# Side-chain changes in a nanobody directed at Rpo8

The target was DNA-directed RNA polymerase subunit Rpo8 from Metallosphaera.

Target sequence: MSVTYNFSQECTVERIEKGELRDLLVVKIKCGEITMNLDVVSSINIFKEGGKVRTIISQQPPEYSPDDFCAHGYVVTEKRKDSFITLISFFGPVLRISSQESFTKITQLKVMDHVYFCASNV

Starting nanobody, numbered sequentially along the chain: EVQLVESGGGVVQPGGSLRLSCAASGFTFGNSVMYWYRQAAGIERELIASIYNDGSTSYADSVKGRFTISRDNSENTMYLQMNSLRAEDTGLYYCVKEVPKYDGFGPFYLVWGQGTLVTVSS

The two are predicted to dock like this:
Amino acid sequence: MSVTYNFSQECTVERIEKGELRDLLVVKIKCGEITMNLDVVSSINIFKEGGKVRTIISQQPPEYSPDDFCAHGYVVTEKRKDSFITLISFFGPVLRISSQESFTKITQLKVMDHVYFCASNV
Amino acid sequence: EVQLVESGGGVVQPGGSLRLSCAASGFTFGNSVMYWYRQAAGIERELIASIYNDGSTSYADSVKGRFTISRDNSENTMYLQMNSLRAEDTGLYYCVKEVPKYDGFGPFYLVWGQGTLVTVSS
Repeated sequence: MSVTYNFSQECTVERIEKGELRDLLVVKIKCGEITMNLDVVSSINIFKEGGKVRTIISQQPPEYSPDDFCAHGYVVTEKRKDSFITLISFFGPVLRISSQESFTKITQLKVMDHVYFCASNV
Repeated sequence: EVQLVESGGGVVQPGGSLRLSCAASGFTFGNSVMYWYRQAAGIERELIASIYNDGSTSYADSVKGRFTISRDNSENTMYLQMNSLRAEDTGLYYCVKEVPKYDGFGPFYLVWGQGTLVTVSS
């Protein structure tokens, strides 16, 4: 039986920077015109600058390998300024998504939906 | 080590009821996110019920209104009450636990039980 993901795209890891808190990295991921800034605890990081990743956002846990990054969280808000900024929280660490169109509308996600973000190195 | 053992499966007539149990050991039960999945022969596993760390629940449409997930933290046990059973509910039922990769945060992996067989036949 096929599982339909809310978002699934091959993306590039553009940059990995130290975050504001110790042991936290900020991973900048570019998926076409969508930019994602992901907080990652450094001890469980799988991302490499310049690397390619398959990213998935789903309302059910996706199939994954033990080598994948998977996080369970929820949609906190989406705000519009010059572009749409969608915030997903993983109970502390966050994912910020910048997009020209409403990400929640494109993906049919709603504020406070449980979501699962997975990334696999390609 | 995290271990999950399901029980309560068996043979039941259409319209009947069963209560599945999942005994868990090797972790602090309290805020666990846990799931029931099922798998019929020749079909991919289906997520049918979820219970989250705040106690809220979610169900697949195929079982909504007939099945109830619950847990007893003092007994370290999760349950699935299945009512109004149908032939299409036949399958192997798995207890699944979400294990944080970093304490208190969203990165995770899944631990699966071995399954308990439910057969609905006249």

All structures and outcomes below were predicted by computation, and none was measured experimentally.

## 1. K101F

In the nanobody's CDR3, K101 lay against target I44 and hydrogen-bonded to the backbone of target D68. In terms of predicted binding, the K101F variant was severely impaired, and the starting design remained the parent sequence. The candidate could not be placed reliably on the target. Phenylalanine's side chain cannot donate a hydrogen bond, which may explain the loss.

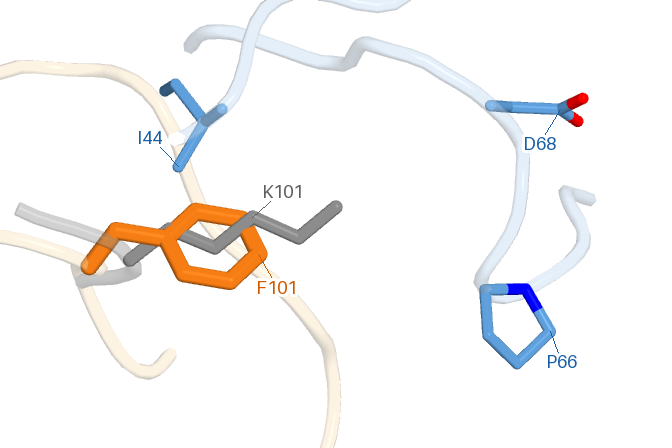
K101F near target I44, P66 and D68, with the old side chain in gray, the new one in orange and target residues in blue. These views use one predicted model apiece and draw its polar contacts as dashes; the text goes by what most predictions agree on, which may be fewer bonds.

## 2. Y52G and F108H

Y52 in CDR2 touched target H72 and H114. F108 in CDR3 contacted target C70, A71, H72 and Y116, and its backbone hydrogen-bonded to that of C70. Placed in the parent sequence, the pair seemed highly unfavorable to predicted binding and was discarded. The modelled arrangement was uncertain. Removing one ring and making the other smaller and more polar probably weakened packing around target H72, although the effects could not be separated.

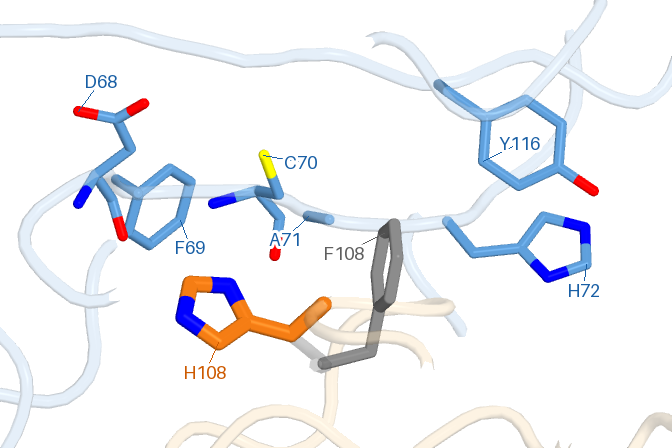
F108H, overlaid on the parent's pose, near target C70, A71, H72 and Y116.

## 3. P107D

P107 in CDR3 rested on target I44, F69 and A71. Compared with the parent sequence, the binder carrying P107D showed a large loss of predicted affinity and was not kept. No dependable complex emerged, but burying a carboxylate among these nonpolar residues would probably be costly.

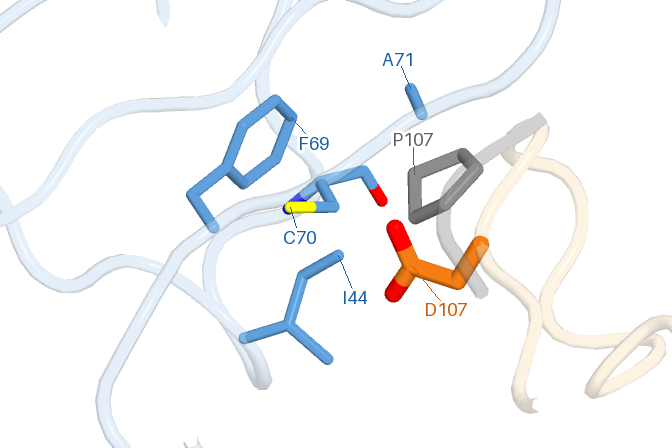
P107D near target I44, F69, C70 and A71.

## 4. Y102F

Y102 in CDR3 touched target V41. Against the parent sequence, Y102F was predicted to leave the nanobody a much poorer binder, and it was dropped. Its position on the target was unresolved. The change removed only a hydroxyl with no modelled hydrogen bond to the target, so the contacts did not explain the result.

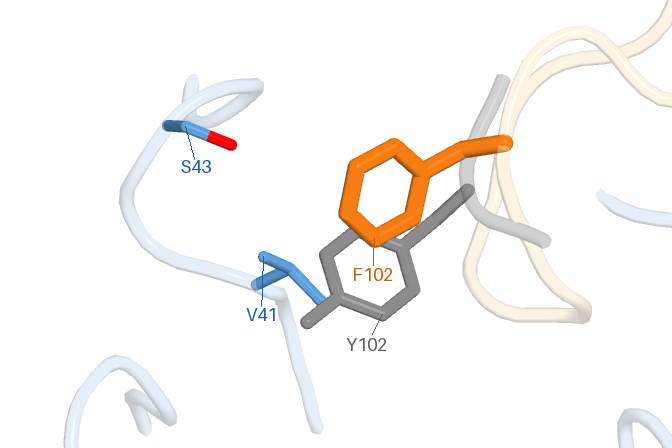
Y102F beside target V41 and S43.

## 5. G106I

G106 in CDR3 formed backbone-to-backbone hydrogen bonds with target H72 and F90. There was reason to expect that G106I made binding much weaker, so glycine was retained. New contacts could not be assigned. Such a close approach between main chains probably left little room for a branched side chain.

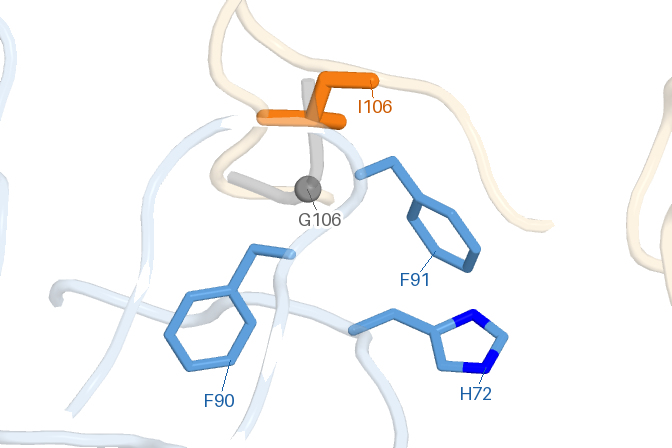
G106I near target H72, F90 and F91.

## 6. E98N and G106W

E98 in CDR3 lay against target H72 and hydrogen-bonded to it, while G106 paired with the target backbone. The E98N/G106W variant was greatly impaired in computed binding and was set aside. It had no trustworthy binding geometry. Tryptophan may have obstructed the backbone pairing, and the shorter, neutral asparagine may have suited target H72 less well, but neither change was tested alone.

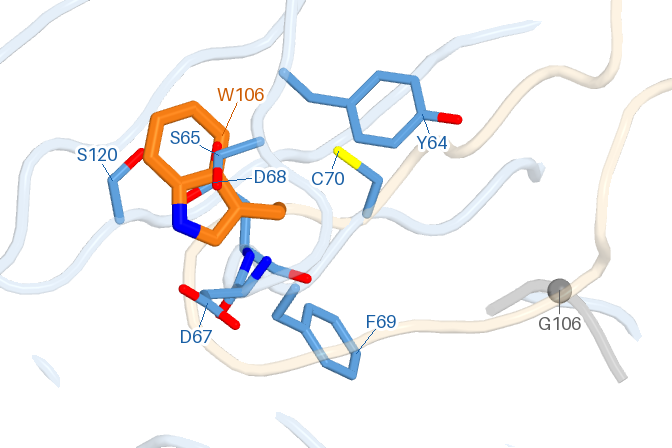
G106W, overlaid on the parent's pose, with target Y64, D68, F69 and C70.

## 7. K101L and L110D

Within CDR3, K101 met target I44 and D68, while L110 leaned on target Y64 and hydrogen-bonded to it through its own backbone. In the parent sequence, these changes appeared strongly unfavorable to modelled binding and were not adopted. The complex was too uncertain to inspect. Losing lysine's hydrogen bond or placing a charge against the target Y64 ring could each have contributed.

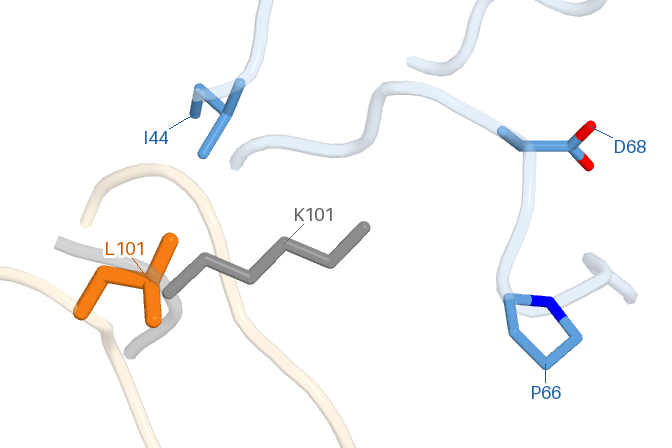
K101L near target I44, P66 and D68.

## 8. Y35W and Y102V

Y35 in CDR1 contacted target P61 and Y116, hydrogen-bonding to the latter, and Y102 touched target V41. Relative to the parent sequence, the binder carrying both changes showed a steep loss of predicted affinity and was rejected. No reliable placement was found. The bulkier tryptophan may have disrupted the bond to target Y116, though valine's share of the effect was unknown.

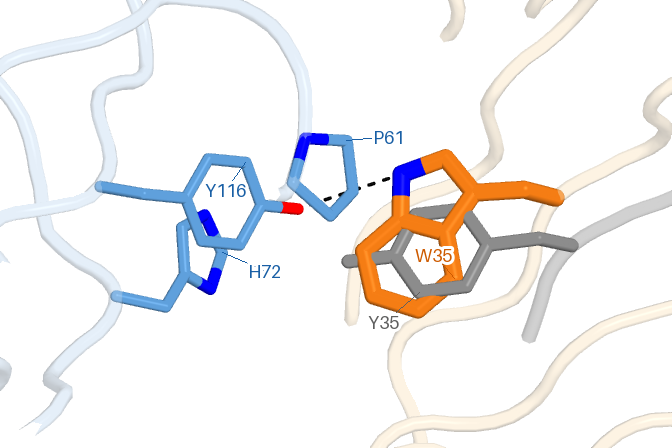
Y35W near target P61, H72 and Y116.

## 9. F108N and L110S

In CDR3, F108 covered target C70, A71, H72 and Y116, and L110 met target Y64. Against the parent sequence, F108N with L110S was predicted to give a far poorer binder, and neither was carried forward. The interface was poorly defined. Two small polar side chains probably could not replace the hydrophobic surface removed.

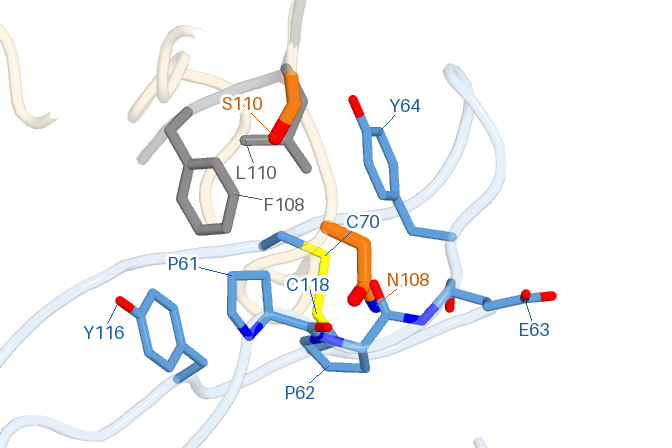
F108N and L110S, overlaid on the parent's pose, near target P61, Y64, C70 and Y116.

## 10. F105W and P107D

F105 in CDR3 lay on target P93, and P107 on target I44, F69 and A71. There was reason to expect much weaker binding from this pair of changes, so the parent sequence stood. The model offered no dependable contacts. P107D had been very damaging alone and could account for the loss, leaving the effect of F105W open.

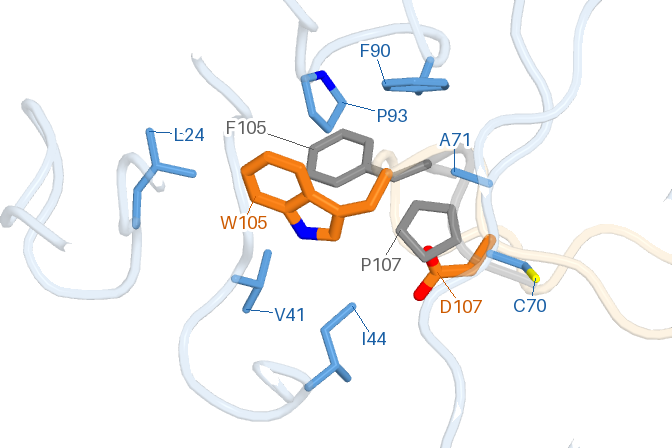
F105W and P107D near target V41, I44, A71 and P93.

## 11. Y52Q

The nanobody's Y52 sat against target H72 and H114. As to predicted binding, the Y52Q variant was heavily impaired, and tyrosine was kept. Although the candidate's orientation was uncertain, this result and candidate 2 suggested that the two histidines favored a broad aromatic partner, which neither glutamine nor glycine provides.

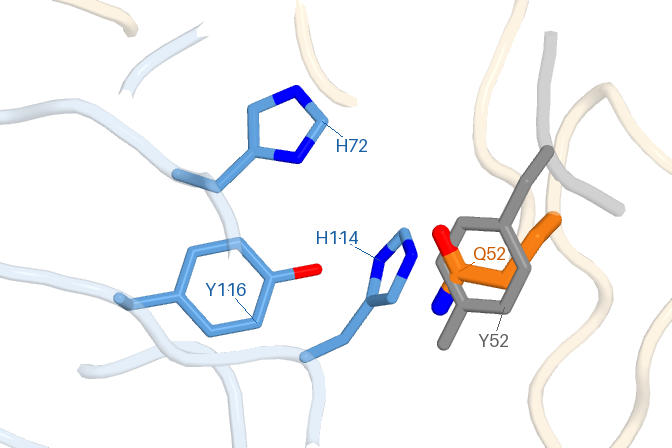
Y52Q near target H72, H114 and Y116.

## 12. P107F

The nanobody's P107 occupied the nonpolar patch formed by target I44, F69 and A71. Placed in the parent sequence, P107F seemed favorable to predicted binding, and this candidate became the new parent. F107 preserved those contacts and also reached target V41 and P93. The larger hydrophobic side chain probably filled the patch more completely, consistent with the poor showing of charged aspartate there.

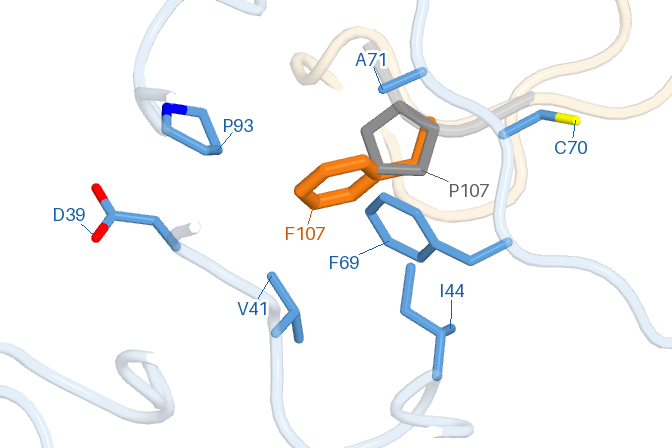
P107F near target V41, I44, F69, A71 and P93.

## 13. E98W

The nanobody's E98 touched and hydrogen-bonded to target H72. In comparison to the parent sequence, now containing F107, the binder carrying E98W showed a large loss of computed affinity and was discarded. No credible docking emerged. Together with candidate 6, this suggested that target H72 favored a partner with glutamate's reach and hydrogen-bonding carboxylate.

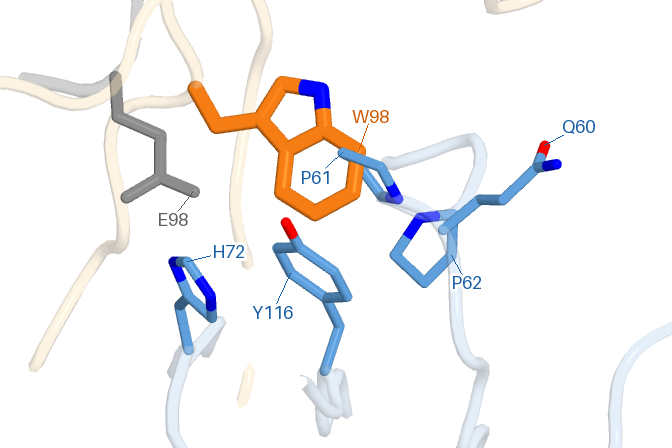
E98W, overlaid on the parent's pose, near target P61, H72 and Y116.

## 14. Y102I and F105L

In the parent's CDR3, Y102 touched target V41, and F105 now met target V41, G92 and P93. Against the parent sequence, Y102I with F105L was predicted to leave the nanobody a better binder, and both were carried forward. I102 contacted target I44 as well as V41, whereas L105 kept only P93.

Compact aliphatic side chains may have fitted better around the binder's F107, but neither change could be credited alone. The earlier Y102V had accompanied Y35W in a loop still containing P107, so it offered no direct comparison.

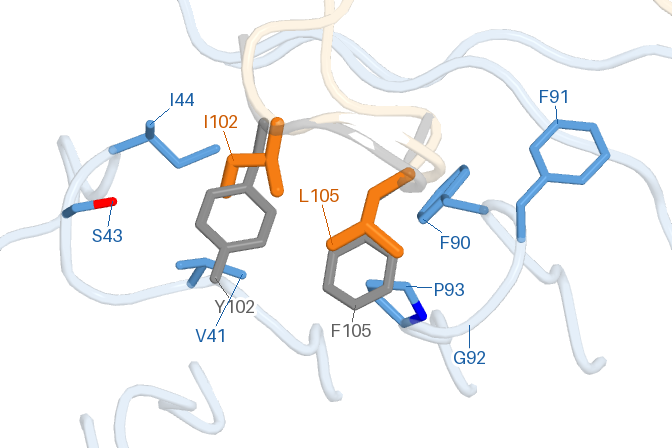
Y102I and F105L near target V41, I44, G92 and P93.

## 15. L105W and F107P

The nanobody's L105 touched target P93, and F107 spanned target V41, I44, F69, A71 and P93. There was reason to expect that L105W with F107P made binding much weaker, and the parent sequence was retained. W105 met target V41 and P93, but P107 reached neither, and binder K101 lost its contact with target I44. In light of candidate 12, removing F107 probably contributed, and added bulk at position 105 apparently could not compensate.

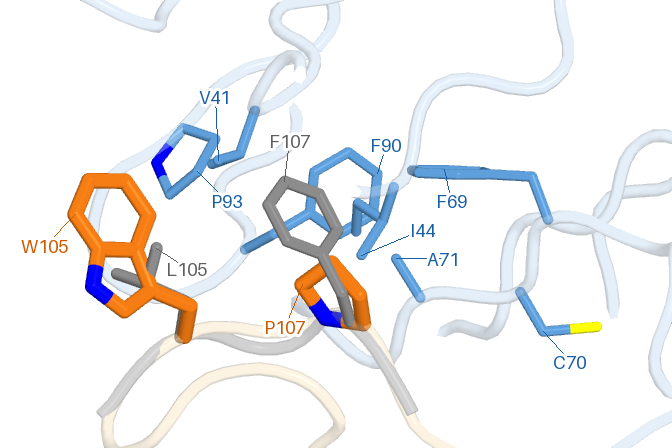
L105W and F107P near target V41, I44, F69, A71 and P93.

## Final design and predicted preferences

The best design was candidate 14, which carried Y102I, F105L and P107F. It was predicted to bind far better than the starting nanobody, and its interface was modelled with confidence.

Final sequence: EVQLVESGGGVVQPGGSLRLSCAASGFTFGNSVMYWYRQAAGIERELIASIYNDGSTSYADSVKGRFTISRDNSENTMYLQMNSLRAEDTGLYYCVKEVPKIDGLGFFYLVWGQGTLVTVSS

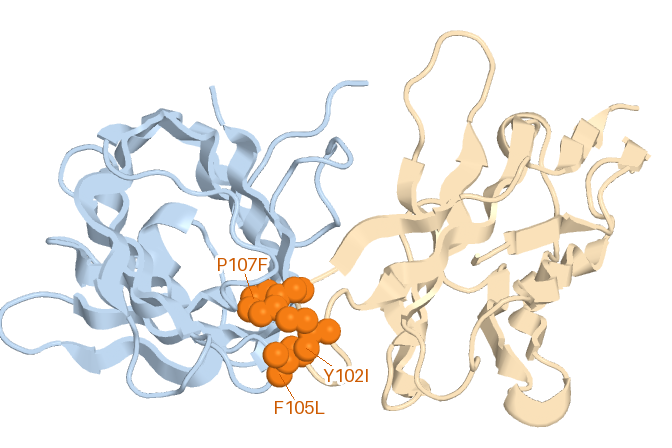
The final complex, with the target in pale blue, the binder in pale orange and the side chains changed by Y102I, F105L and P107F as orange spheres.

The predictions favored a CDR3 that paired with the target backbone through G106 and F108 while covering the nonpolar surface of target V41, I44, F69, A71 and P93. Phenylalanine at binder position 107 had the clearest support, with aliphatic I102 and L105 favored as a pair beside it. Single changes also supported keeping aromatic Y52 against target H72 and H114, and the hydrogen bonds from E98 to target H72 and from K101 to target D68. Support for the binder's hydrogen-bonding Y35 and hydrophobic F108 and L110 came only from combined changes.

The predictions argued against bulk at binder position 106, aspartate at 107, phenylalanine at 102 in the starting loop, loss of the ring at 52, and large aromatic replacements for the hydrogen-bonding side chains at 98 and 101.